# Editing a nanobody against a DnaA C-terminal domain protein

The target is a chromosomal replication initiator DnaA C-terminal domain-containing protein: MQHKPRPRPDANDHVIAFRVHQLRTLGHLTPTDYVRLRSLELRIPSKIMLGPSRRQDITGHRRRIMWELREQRRMSLPAIARVFSRDHKTVFYALRKIEMENAQ

The starting nanobody, numbered sequentially along the chain: QVQLVESGGGLVQAGGSLRLSCAASGSSISLYTSGWYRQAPGKQRELVAAINIFGIIGYADSVKGRFTLSRDNAKNTVYLQMNSLKPEDTAVYYCNVVYIRSYWGQGTQVTVSS

The two are predicted to dock like this:
Amino acid sequence: MQHKPRPRPDANDHVIAFRVHQLRTLGHLTPTDYVRLRSLELRIPSKIMLGPSRRQDITGHRRRIMWELREQRRMSLPAIARVFSRDHKTVFYALRKIEMENAQ
Amino acid sequence: QVQLVESGGGLVQAGGSLRLSCAASGSSISLYTSGWYRQAPGKQRELVAAINIFGIIGYADSVKGRFTLSRDNAKNTVYLQMNSLKPEDTAVYYCNVVYIRSYWGQGTQVTVSS
């Protein structure tokens, strides 16, 4: 069940692009629903995104979404950790990694 | 901070065409999902067309086949080509981009006379 990092376009992708944009602009999604939306956009099952997988492609997307939750909603590290069933130190290092990548 | 400026609206006869432009500044539009909304008086604002960061485009059913969204990353601009215009297309059209935060233009009026 290896996830591919870049899904190819298919017939449903046009419907998804429209619906995702609509939901993103609402601004009132729960954090878990935001993760589900982003997982849909990336074509990763939400159970995999929220689960324990340490595959590099999945962990890269998961770290990015953790960072988006912090930036968009000003969530605390423990609050983000609860969404992903992680400890807050894991979130701290994930956010630090994204920040280092952004600085390059 | 992203600033968006819409242009291209105006008065047009039914069956006519208009091309809306949304020029962005402050950030590259390629980092965002972009969309066009419209709002007629007394109605809710509705999404008309959207393009995601991968360039995949979706449309509201009411405009499919008549409207075409495009994005020019070099000009940092999103376009909406509106053909076969109908009086019910009359609205203020708003450009919107989203990544972390949502940014909106001030809108451009489109009026379609019968």
């Amino acid at each position: 069940m290896q996830h591919k990092p870049r899904p190819r376009p298919d017939a449903n992708d046009h419907v998804i692009a429209f619906r995702v944009h609509q939901l993103r602009t609402l601004g009132h999604l729960t954090p878990t629903d935001y993760v589900r939306l982003r997982s849909l956009e990336l074509r990763i099952p939400s159970k995999i995104m929220l689960g324990p997988s340490r595959r590099q492609d999945i962990t890269g997307h998961r770290r990015r979404i953790m960072w988006e939750l912090r930036e968009q909603r000003r969530m605390s590290l423990p609050a983000i950790a609860r969404v992903f069933s992680r400890d807050h130190k894991t979130v701290f290092y994930a956010l630090r990694k994204i920040e280092m990548e952004n600085a390059q | 901070q992203v600033q968006l400026v819409e242009s291209g609206g105006g008065l047009v006869q039914a069956g006519g065409s208009l091309r809306l432009s949304c020029a962005a500044s402050g950030s590259s539009i390629s980092l965002y999902t972009s969309g066009w909304y419209r709002q007629a008086p007394g109605k809710q604002r509705e999404l008309v067309a959207a393009i995601n960061i991968f360039g995949i485009i979706g449309y509201a059913d009411s405009v499919k086949g008549r409207f075409t969204l495009s994005r020019d990353n070099a000009k940092n601009t999103v376009y909406l080509q509106m053909n076969s215009l109908k009086p019910e297309d009359t609205a203020v059209y708003y450009c919107n981009v989203v990544y972390i935060r949502s940014y909106w233009g001030q809108g451009t009026q489109v009026t379609v006379s019968s």

All structures and effects on binding are computed, and none has been tested experimentally.

1. Once A50→T and N96→V are made, the predicted interaction is severely undermined. In the starting design, A50 in CDR2 rests against target H21, and N96 in CDR3 hydrogen-bonds to it. Threonine adds bulk and valine cannot make that bond, but this candidate has no reliable modeled placement, so the cause is uncertain.

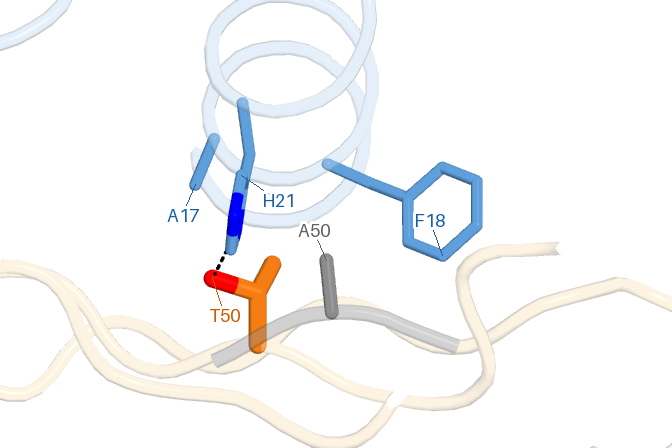
A50→T near target A17, F18 and H21, with the old side chain in gray, the new one in orange and target residues in blue. Here and below, any dashes link polar atoms that lie close in one sampled model; the discussion ignores those that don't recur across predictions.

2. When you put T33→S, S34→A, V98→P and I100→V into the binder, predicted affinity falls. In CDR1, position 33 trades its hydrogen bond to target H21 for bonds to R24 and E41, while 34 still only grazes H21. In CDR3, P98 keeps contact with target R24 and gains a backbone bond to Q72, but V100 gives up most of isoleucine's contact with W67, E71 and Q72. Binder N96 and Y99 also lose hydrogen bonds, so the losses may outweigh the gains.

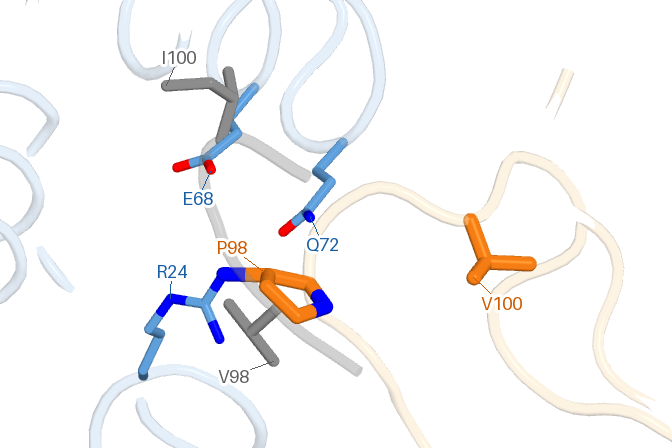
V98→P and I100→V near target R24, E68 and Q72, with the old binder overlaid on the new pose.

3. Given G35→R and I57→L, the candidate is expected to fall far short of the current lead, still the starting design. Binder G35 lies just within reach of target H21, and I57 bonds to target H14 through its backbone. Leucine could keep that bond, making the bulky arginine the likelier problem, though no dependable pose confirms this.

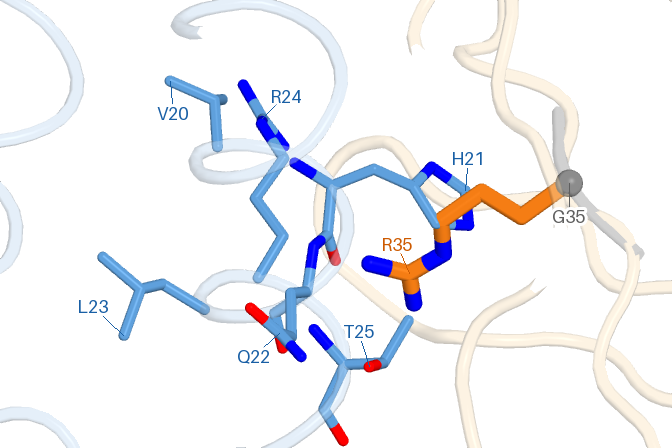
G35→R overlaid on the earlier pose, beside target V20 through T25.

4. Placing V98→Q and I100→V in the binding region strongly disfavors predicted binding. The edits lengthen the side chain against target R24 and shorten the one against W67, E71 and Q72. The candidate cannot be placed with confidence, leaving its new contacts unknown.

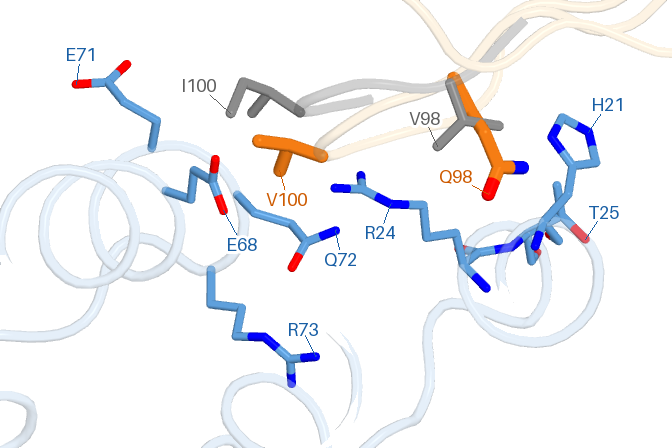
V98→Q and I100→V overlaid on the earlier pose, near target R24, E71 and Q72.

5. Here's what G35→P, N96→Q, V98→A and I100→V do to this binder: they sharply lower predicted affinity. Proline restricts the backbone beside target H21, glutamine lengthens a hydrogen-bonding partner of H21, and the other edits trim side chains against R24 and W67. With no trustworthy pose, their effects cannot be separated.

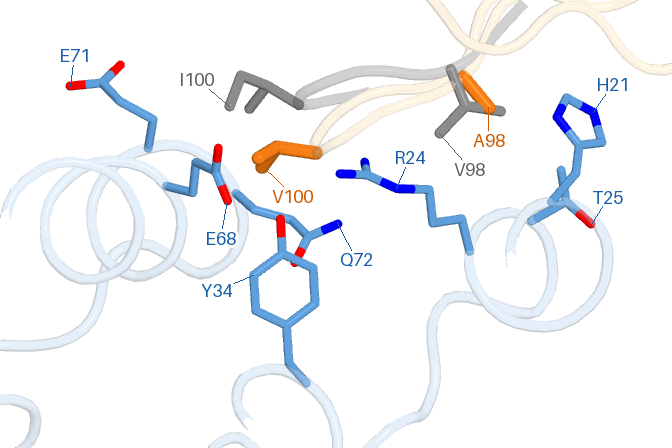
V98→A and I100→V overlaid on the earlier pose, near target R24, E71 and Q72.

6. Once V98→H and I100→V are made, the predicted interaction is greatly weakened, and the binding geometry is unresolved. Like glutamine, histidine is larger than the original valine, hinting that space beside target R24 is limited. The shared edit at 100 could also contribute.

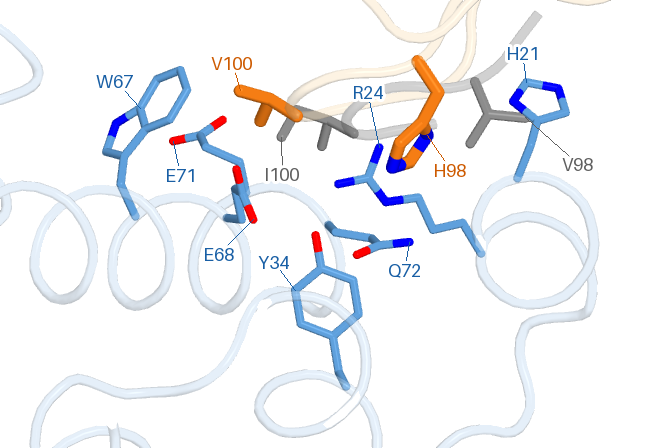
V98→H and I100→V near target R24, W67 and Q72.

7. When you put T33→D, A50→T, N96→K and Y99→Q into the binder, predicted affinity drops steeply. The first three alter residues touching target H21, two of them by adding charge. The last removes a tyrosine that lies against target W67 and E68 and hydrogen-bonds to E68. Any could be harmful, and no credible pose emerges to distinguish them.

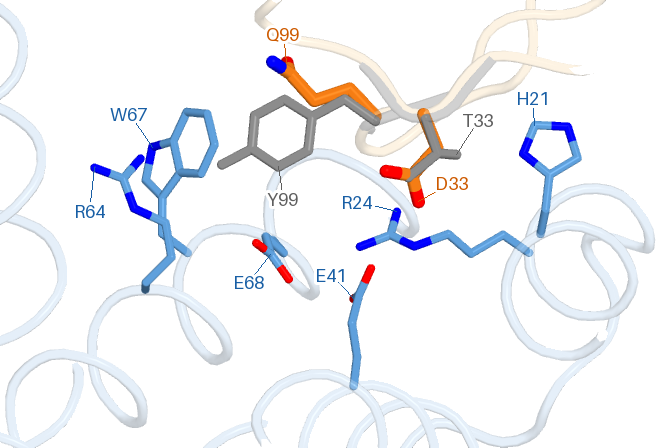
T33→D and Y99→Q overlaid on the earlier pose, near target H21, W67 and E68.

8. Given V98→N and I100→V, the candidate is expected to roughly equal the current lead, which stays in place. N98 keeps contact with target R24 and adds a hydrogen bond to T25, while V100 retains only the W67 contact. Binder Y37 gains a bond to target H21, but T33 loses its own and Y99 leaves E68. Candidates 4 and 6 differ from this one only at 98, so compact asparagine appears to fit better than glutamine or histidine.

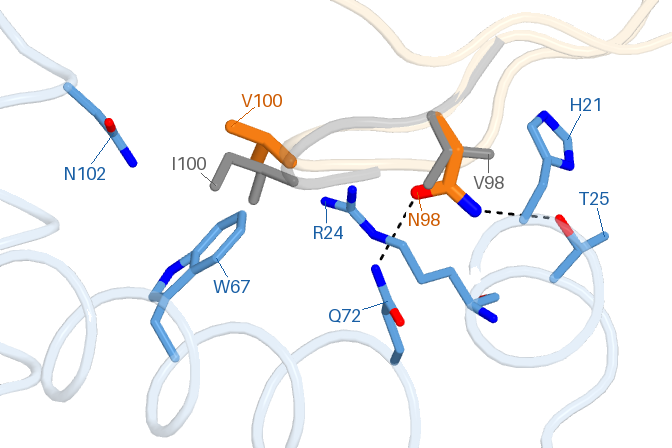
V98→N and I100→V near target R24, T25, W67 and Q72, with the old binder overlaid on the new pose.

9. Placing G35→S in the binding region strongly disfavors predicted binding and leaves no reliable pose. This edit stands alone, so the loss belongs to position 35. Although glycine scarcely contacts target H21, it may supply room or backbone flexibility that even serine denies. That would also fit the arginine and proline results.

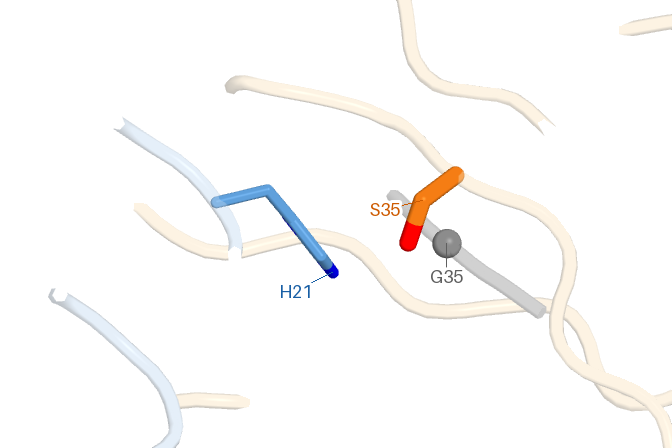
G35→S beside target H21.

10. Here's what L31→R, S34→A, Y59→D and I100→T do to this binder: they raise predicted affinity. T100 keeps the contact and backbone bond with target Q72, though not the packing against W67 and E71. A34 and D59, like their predecessors, only brush target H21 and F18, respectively. Position 31, previously without steady contact, now brings a positive charge near target R64, normally a liability. The gain may come from new hydrogen bonds elsewhere: binder G35's backbone to H21, N96 to T25, and V98's backbone to R24. No single edit can be credited, and all four carry forward into the new lead.

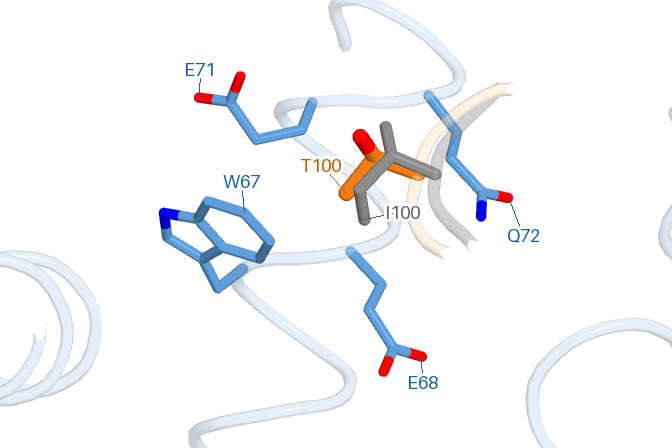
I100→T near target W67, E68, E71 and Q72.

11. Once F54→Q and N96→D are made, the predicted interaction is undermined. D96 preserves the hydrogen bonds to target H21 and T25. In CDR2, however, F54 lies against target R6, E41 and L42, whereas glutamine finds no lasting partner. Losing the ring's nonpolar surface is a plausible cause, and binder V98's backbone bond to R24 also disappears.

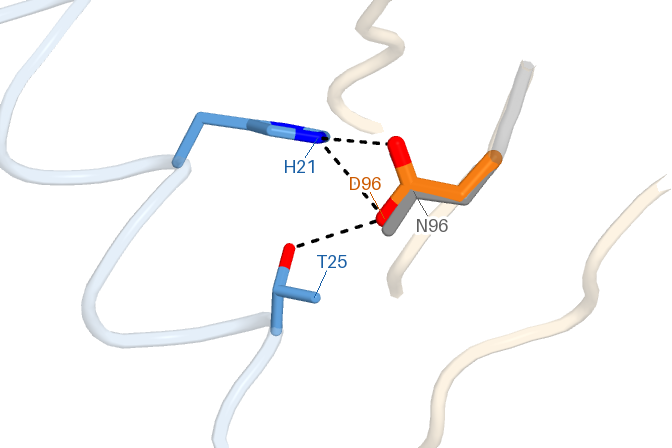
N96→D near target H21 and T25, with the old binder overlaid on the new pose.

12. When you put T33→Y and N96→H into the binder, predicted affinity rises. Threonine at 33 touched target H21 and R24, bonding to H21. Tyrosine reaches farther, lying against V20, R24 and E41 and hydrogen-bonding to R24, R38 and E41. H96 keeps the bond to H21 and trades the one to T25 for packing against both. These polar rings seem to cover the surface better, although the backbone bonds from binder G35 and V98 are lost. Binder R31 also no longer sits near target R64. Both edits join the lead.

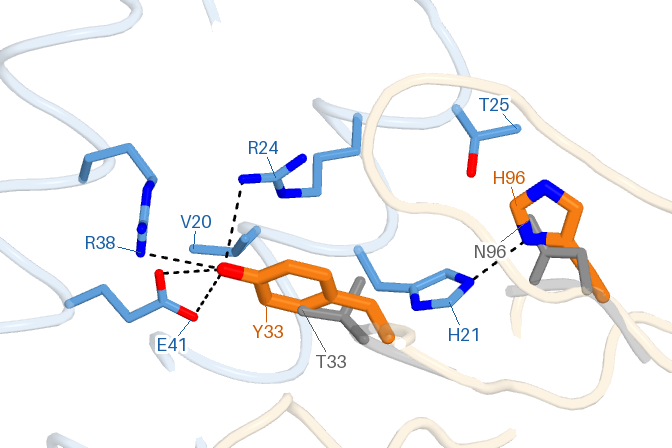
T33→Y and N96→H among target V20, H21, R24, T25, R38 and E41.

13. Given V98→S, the candidate is expected to surpass the current lead. Serine makes less contact with target R24 than valine did, so the benefit seems indirect. Binder A34's backbone and framework Y37 gain hydrogen bonds to target H21, and Y37 reaches L26. Meanwhile, Y33 loses its V20 contact and R24 bond, and H96 loses its H21 bond. A small polar residue may let the neighbors settle more favorably. The edit is carried forward.

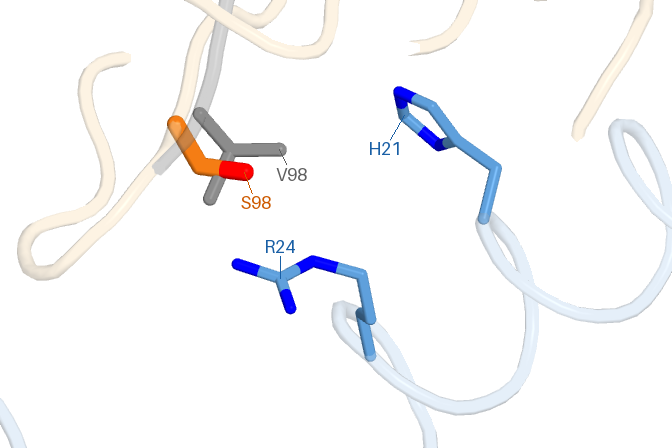
V98→S near target H21 and R24.

14. Placing Y33→V and F54→R in the binding region strongly disfavors predicted binding. V33 still touches target H21 and R24 but loses tyrosine's packing and hydrogen bond with E41. R54 abandons target R6, E41 and L42, forming a salt bridge with D13 while approaching the like-charged R43. Binder A34 and Y99 also lose bonds to H21 and E68, respectively. The salt bridge apparently cannot make up for removing both aromatic rings.

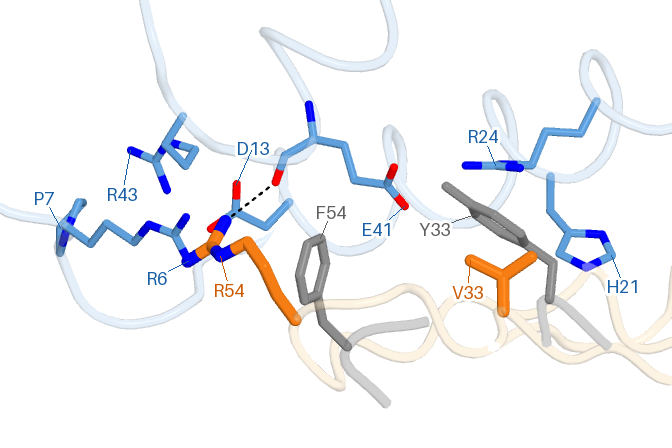
Y33→V and F54→R among target R6, D13, H21, R24, E41 and R43.

15. Here's what N52→I and Y99→L do to this binder: they greatly lower predicted affinity. N52 sits against target A17, where branched isoleucine may fit poorly. Y99 now spans target M1, H3, W67 and E68, and leucine has neither its ring nor the hydroxyl to bond with E68. Both explanations remain tentative without a dependable pose.

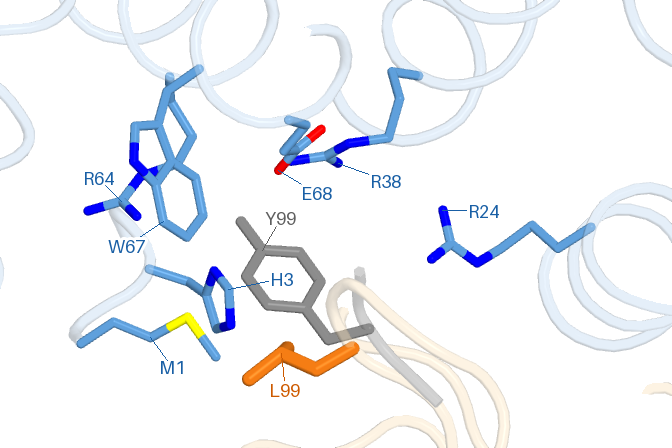
Y99→L overlaid on the earlier pose, near target M1, H3, W67 and E68.

16. Once Y33→Q, N52→D, F54→Y and I56→L are made, the predicted interaction is badly undermined. The edits remove a ring beside target E41, add charge beside A17, add a hydroxyl to the ring against L42, and reshape the residue touching P9, D13, H14 and A17. The binder's placement is too uncertain to single out a cause.

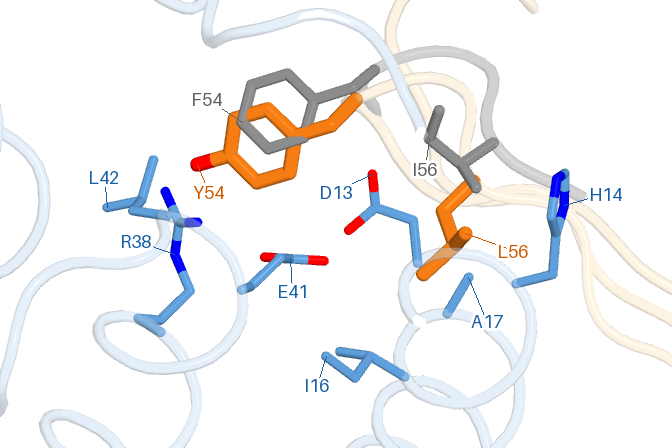
F54→Y and I56→L overlaid on the earlier pose, near target D13, H14, A17, E41 and L42.

The best design is candidate 13, predicted to bind far better than the start through a confidently modeled interface. It carries L31→R, T33→Y, S34→A, Y59→D, N96→H, V98→S and I100→T: QVQLVESGGGLVQAGGSLRLSCAASGSSISRYYAGWYRQAPGKQRELVAAINIFGIIGDADSVKGRFTLSRDNAKNTVYLQMNSLKPEDTAVYYCHVSYTRSYWGQGTQVTVSS

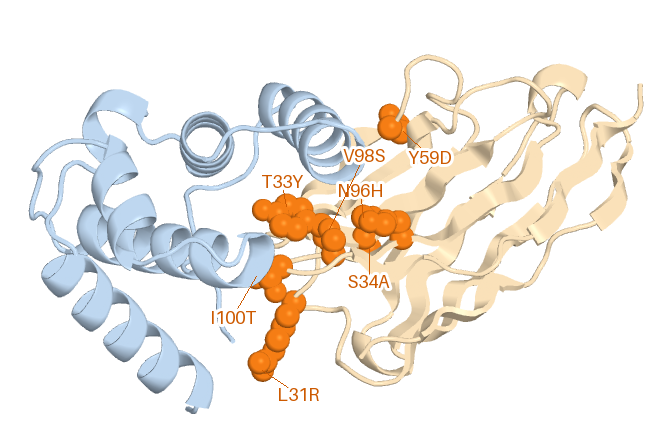
The final complex, with the target in pale blue, the binder in pale orange and the changed side chains as orange spheres.

The predictions favor a binder that surrounds the target helix bearing H21, R24 and T25. Binder Y37, L47 and A50 lie against H21, the backbone of A34 bonds to it, and H96 covers T25. Nearby, the models prefer glycine at 35 and a small polar residue at 98, the positions with the clearest single-edit evidence.

Around this center, they favor aromatic side chains: Y33 reaching target E41, F54 against R6, E41 and L42, and Y99 against W67 and E68. Binder I56 supplies nonpolar contact from target P9 to A17, T100 meets W67, E71 and Q72 in the final model, and R31 reaches M1 and H3. Support for these residues comes from contacts and combined edits, so their individual contributions are less certain.

The predictions argue against replacing glycine at 35, putting glutamine or histidine at 98, and trading the aromatic rings for smaller or charged side chains, even when a salt bridge results.